The target is the bacterial host attachment protein: MIWVVNSNSIVCRIHEFYKKGAKLTLVKELQHPENKLKSGDLTADRPGHYQSSHAARGSYSQPSDPKEIKIDNFYREIAKDLDQERCKQSYDELIIIAPPHLNGLLFQHLDKHVKDLVINNIKKDLVHLPDHELIQFLATHAQFHTEI

The starting minibinder was: QRLTEAEFFARQKRLLERYRRTGDRRALRQARQLMHRYYKQNPEASDAFVRKSVRPLARAVELRAEREAAEEGGQ

Structure prediction before any mutation:
Amino acid sequence: MIWVVNSNSIVCRIHEFYKKGAKLTLVKELQHPENKLKSGDLTADRPGHYQSSHAARGSYSQPSDPKEIKIDNFYREIAKDLDQERCKQSYDELIIIAPPHLNGLLFQHLDKHVKDLVINNIKKDLVHLPDHELIQFLATHAQFHTEI
Amino acid sequence: QRLTEAEFFARQKRLLERYRRTGDRRALRQARQLMHRYYKQNPEASDAFVRKSVRPLARAVELRAEREAAEEGGQ
Repeated sequence: MIWVVNSNSIVCRIHEFYKKGAKLTLVKELQHPENKLKSGDLTADRPGHYQSSHAARGSYSQPSDPKEIKIDNFYREIAKDLDQERCKQSYDELIIIAPPHLNGLLFQHLDKHVKDLVINNIKKDLVHLPDHELIQFLATHAQFHTEI
Repeated sequence: QRLTEAEFFARQKRLLERYRRTGDRRALRQARQLMHRYYKQNPEASDAFVRKSVRPLARAVELRAEREAAEEGGQ
């Protein structure tokens, strides 16, 4: 079974892809938790930021970017889900579709055994591509086992 | 050796027209191989280009399937 992870900064959709018959079936959708958490200065600009020493703490004063933290957490959640489903044998091969910077985040969090199952790594935002077009894109590229 | 965008679309159009008209699966395979080759040569192709390049293929497959269903009496 081939799973297709089609994700951007807002949503991750996971489909089963059937090369024979060129079919997609939605398995699950993971939502970015932004709607549940407020971004902005909620976390990092508390008084502790001012007290930074000239040592390593100054190097870590970048906690003021909560959007990047939330996106990283979202992609860590995606990676965790993919590893759990690998252990359940829900898929044998994986196609990743995510914009370049988010693709990098995902791969930082993926277990090596999950990475070994990736047959295509597509560094694009195709979340809004209609299914009938996504099906044909996948049918074209899945058979070659290459990055594009 | 490297295809330009214009050459890609010109060749794609001819292959997909042949596929739509005749159902020749070799034409479909050649159109898919052409698209894959172009993306390998142009890994920085935009997300908008992906849709522009795949839409004619998706349409050709859809039209061919509709024609074949009509020829079978609408199974």

All structures and binding outcomes here were predicted by computation, not measured.

Round 1 tried K40R+P43A. Binder K40, in helix 2, grazed target I148, and the backbone of loop residue P43 hydrogen-bonded to target K124. With both in place, the binder was predicted to underperform its parent, the starting design. Neither new residue held a contact and the pose changed, perhaps because losing proline loosened the loop.

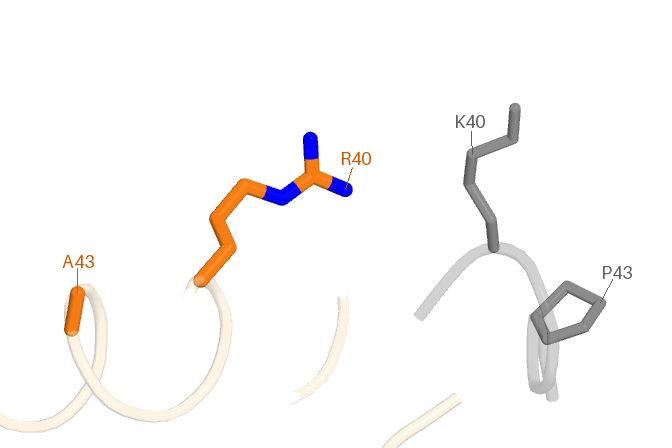
P43A and K40R, with the old binder overlaid on the new pose (old side chains gray, new ones orange, and target residues, where drawn, blue). Dashes in these pictures mark polar contacts in a single prediction; the text follows the consensus of the predictions, so the two can differ.

Round 2 tried R32Q+Y39M+A45V. In helix 2, R32 contacted target Q136 and T140, and Y39 lay against target F137 and H141; the loop backbone at A45 bonded to target K124. Predicted engagement was enhanced, and this became the parent. All three replacements kept those partners, while binder M35 gained target F137 and binder H36 and A58 lost contacts. No single mutation could be credited.

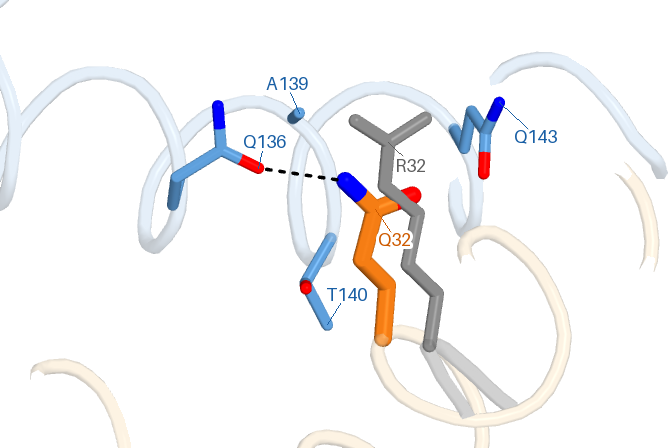
R32Q with target Q136, A139, T140 and Q143.

Round 3 tried L28I, at a helix 2 leucine that brushed target Q136. Modelled binding remained comparable, so the parent stayed. Isoleucine made no lasting contact, and gains and losses elsewhere may have cancelled.

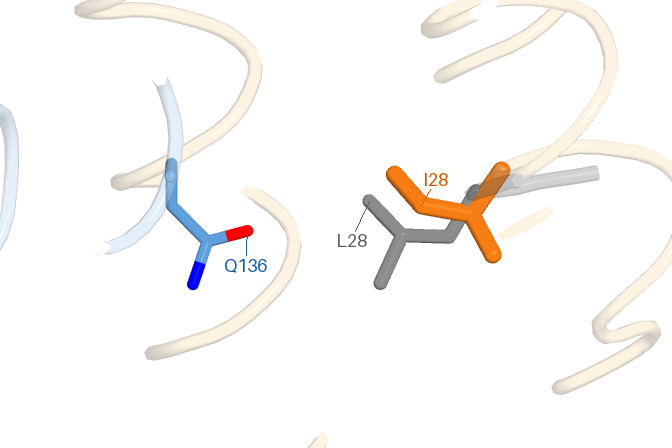
L28I with target Q136.

Round 4 tried R29Q+H36Y+K40I in helix 2. R29 grazed target Q143, H36 rested on target T140 and F144, and K40 had no stable partner. The variant was predicted to bind less well than the parent. Y36 lay against target H141 and F144, Q29 and I40 touched little or nothing, and binder Q32 lost its bond to target Q136. Tyrosine may have fitted less well than the smaller histidine, but it was never tried alone.

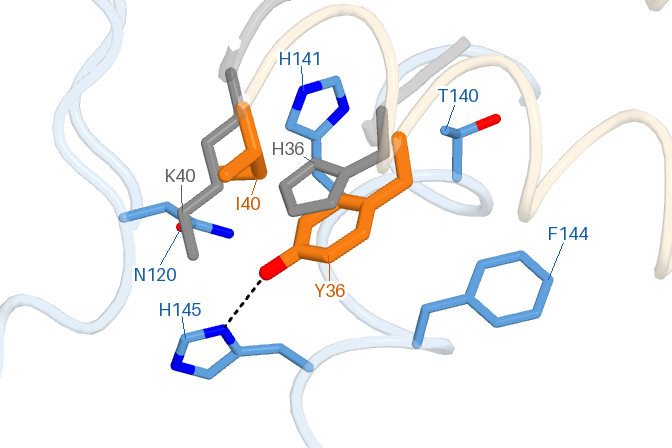
H36Y and K40I with target T140, H141, F144 and H145.

Round 5 tried R55M+L57Q in helix 3, where R55 formed a salt bridge with target E133 and L57 leaned on target Q136. Predicted engagement was severely impaired, and no reliable pose emerged. Methionine cannot pair with a negative charge and glutamine is more polar than leucine, so either could have been responsible.

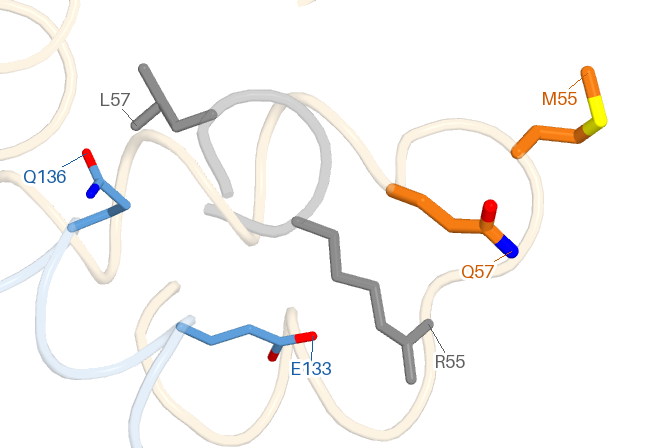
L57Q and R55M overlaid on the parent's pose, with target E133 and Q136.

Round 6 tried R51Y+V54Y+R55K, also in helix 3. R51 touched target L129, V54 sat among target E133, Q136 and F137, and R55 paired with that same glutamate. Computed binding deteriorated sharply, leaving the binder's placement uncertain. A tyrosine crowding the space that held valine is one plausible cause, though both arginines changed too.

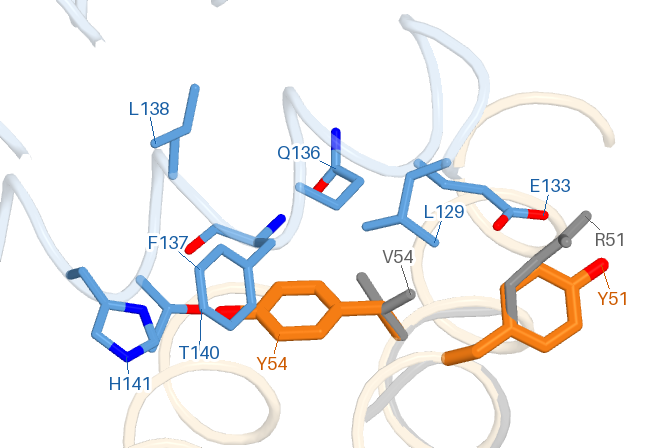
V54Y and R51Y on the parent's pose, with target L129, E133, Q136 and F137.

Round 7 tried S46T, at a loop serine that skimmed target K124. In the prediction, this binder appeared to match the parent, which was kept. Threonine held no contact, suggesting a peripheral position, although binder V54 picked up target L129.

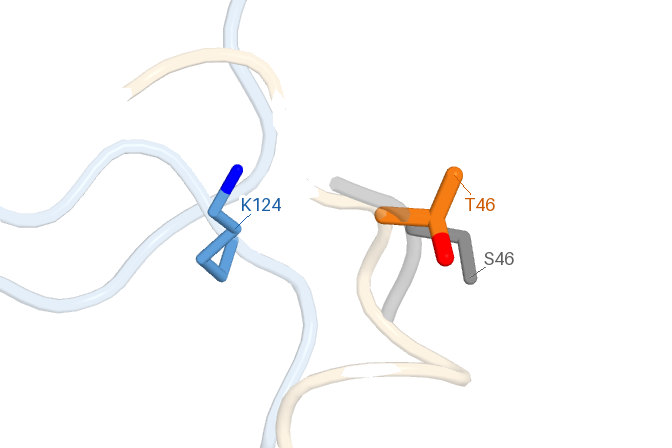
S46T with target K124.

Round 8 tried Q32E+M35R in helix 2. Q32 hydrogen-bonded to target Q136 and touched T140, while M35 rested on target F137. Engagement was expected to be far weaker, and the model settled on no trustworthy pose. Putting a charge against phenylalanine, away from water, was probably costly, but the glutamate may have contributed.

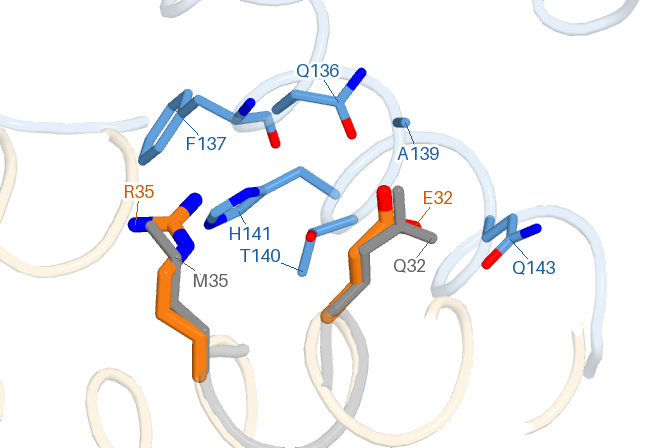
Q32E and M35R on the parent's pose, with target Q136, F137 and T140.

Round 9 tried Q33N+D47G+V50N. Q33, in helix 2, had no regular partner. In helix 3, D47 touched target K124 and bonded to the backbone of D125, and V50 nestled against target K124, L126 and F137. Predicted binding fell steeply, without a dependable pose to inspect. Glycine could have frayed the helix as well as removing a hydrogen bond, and polar asparagine probably suited the greasy patch poorly.

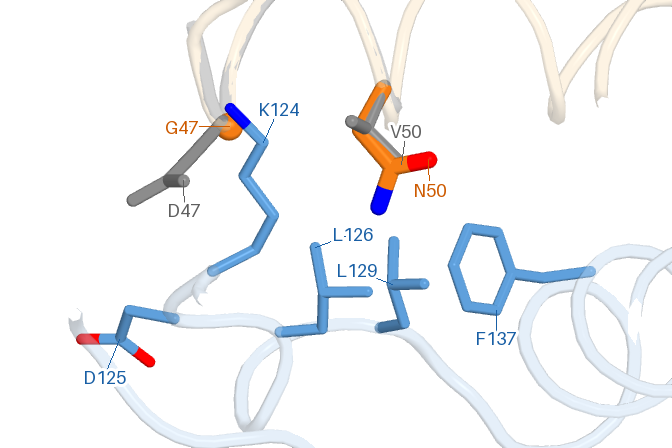
V50N and D47G on the parent's pose, with target K124, D125, L126 and F137.

Round 10 tried Q32R+K40D+V54I. Q32 contacted target Q136 and T140, K40 was unengaged, and V54 touched target E133, Q136 and F137. With these in place, the binder was computed to trail the parent. R32 kept its partners and added target A139, D40 grazed target F144, and I54 lost target Q136. Binder V50 also lost target F137 and binder M39 lost target H141, so isoleucine's extra bulk may have disturbed the packing, though it was not isolated.

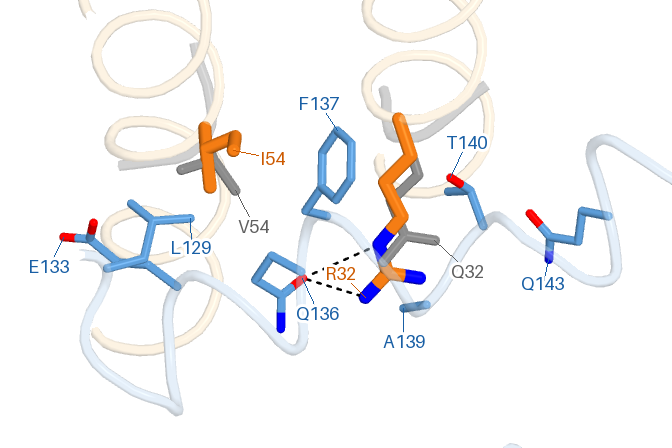
Q32R and V54I with target E133, Q136, F137, A139 and T140.

Round 11 tried E44Q, at a loop glutamate in marginal contact with target K124. Predicted engagement was preserved, and the parent stayed. Q44 found no partner, so the charge seemed dispensable. Binder P43 lost its bond to target K124, while binder H36 gained one to the backbone of target T140.

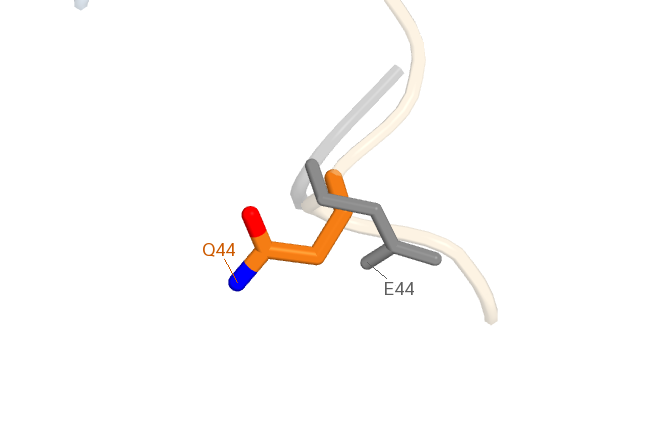
E44Q in close-up.

Round 12 tried E44Y+V45A+A58M. In the loop, E44 brushed target K124 and the V45 backbone bonded to it; in helix 3, A58 sat against target H132 and E133. Modelled binding deteriorated greatly, and no pose could be trusted. Methionine may have been too long for a spot that held alanine, but the loop mutations could not be excluded.

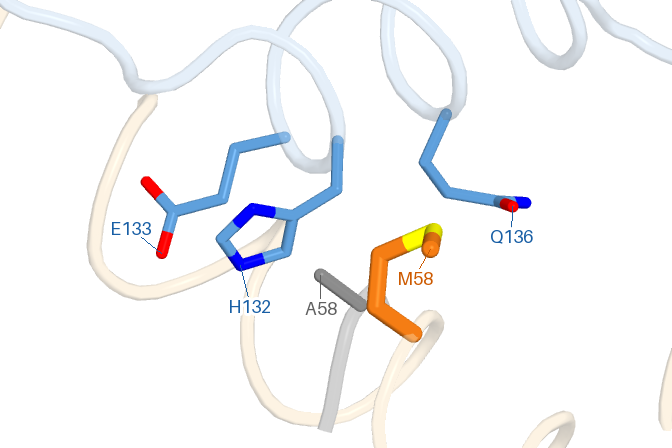
A58M with target H132, E133 and Q136.

Round 13 tried M35F, at the helix 2 methionine lying on target F137. With it in place, the binder was predicted to outbind the parent, and replaced it. F35 reached target T140 and H141 as well as F137. Binder H36 regained its bond to target H141 and binder A58 its contact with target Q136, although binder Q32 stopped bonding to that glutamine. A broad, rigid ring probably covered this partly aromatic surface better than a flexible chain.

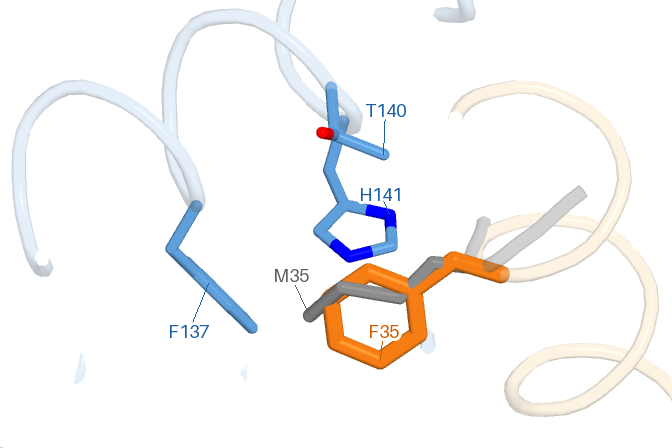
M35F with target F137, T140 and H141.

Round 14 tried Q33R, at a helix 2 glutamine that now rested on target F144. Computed engagement held about level, and the parent was retained. Arginine touched the same ring, suggesting that the carbon stem common to both side chains was enough.

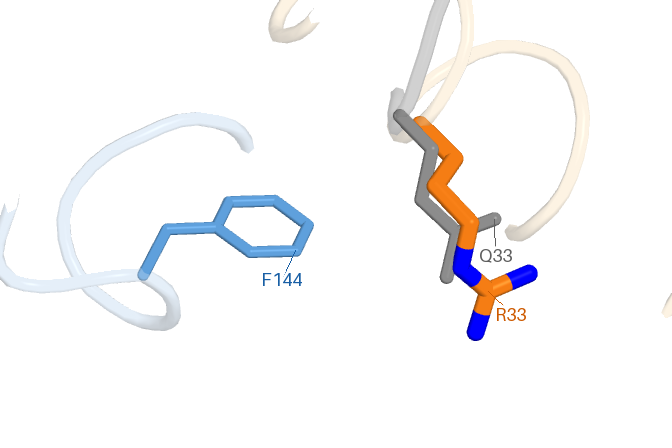
Q33R with target F144.

Round 15 tried K40Q+R67I. K40 lightly touched target T146 and I148, while R67, in helix 3, had no consistent contact. Predicted binding improved, and both mutations were carried forward. Q40 hydrogen-bonded to target T146 and packed against I148, and binder H36 gained contacts with both. Since I67 stayed unengaged, glutamine's neutral amide is the more visible explanation, but neither mutation was tested separately.

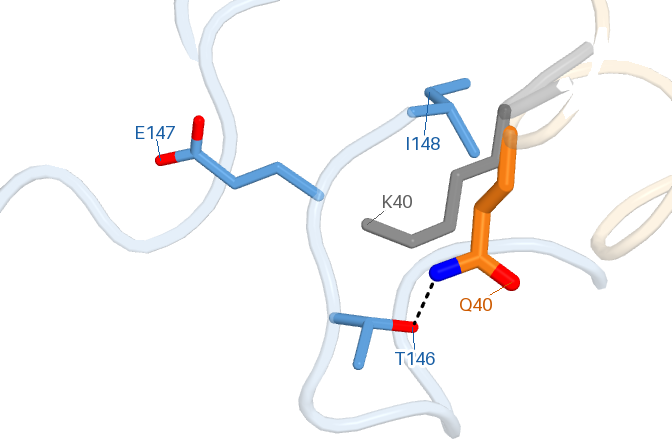
K40Q with target T146, E147 and I148.

Round 16 tried Q33Y+V45H+R55Y. Q33 lay on target F144, the V45 backbone bonded to target K124, and R55 formed its salt bridge with target E133. This binder was predicted to fall far short of the parent. Y33 kept its partner and H45 added contacts with target K124, but Y55 merely packed against target E133. Binder H36 and P43 also lost hydrogen bonds. The missing salt bridge is a reasonable suspect, though not a proven one.

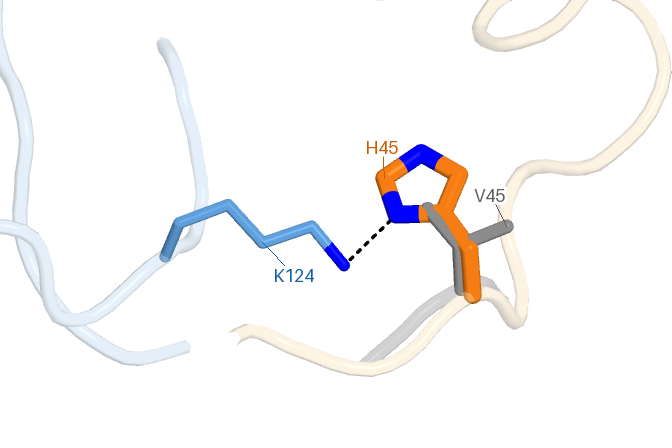
V45H with target K124.

The best design came from round 15 and carried R32Q+M35F+Y39M+K40Q+A45V+R67I. It had a confidently modelled interface and was predicted to bind far better than the start.

Its sequence was: QRLTEAEFFARQKRLLERYRRTGDRRALRQAQQLFHRYMQQNPEVSDAFVRKSVRPLARAVELRAEIEAAEEGGQ

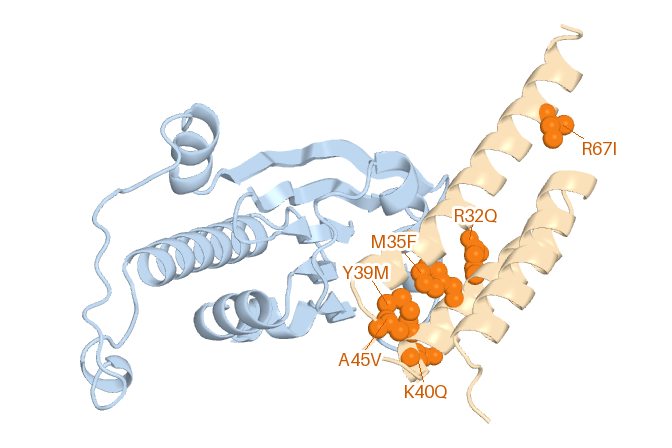
The final complex, with the target pale blue, the binder pale orange and side chains that differ from the start as orange spheres.

For this target, the predictions favored a nonpolar cluster around its F137: phenylalanine at binder position 35, methionine at 39, and compact valines at 50 and 54. Only M35F showed a gain on its own. Around that core, they favored hydrogen-bonding side chains on helix 2, with Q32 facing target Q143, H36 facing target H141 and T146, and Q40 facing target T146. The loop backbone at P43 and V45, together with D47, held target K124 and D125. On helix 3, R51 lay along target L129, R55 paired with target E133, and L57, a small A58 and V61 covered target Q136.

The predictions disfavored variants with charge at binder position 35, polarity at 50 or 57, extra bulk at 36, 54 or 58, or the loss of P43, D47 or R55, even when lysine replaced that arginine. All of these warnings came from combined mutations, so each is tentative. Single mutations at binder positions 28, 33, 44 and 46 made little predicted difference.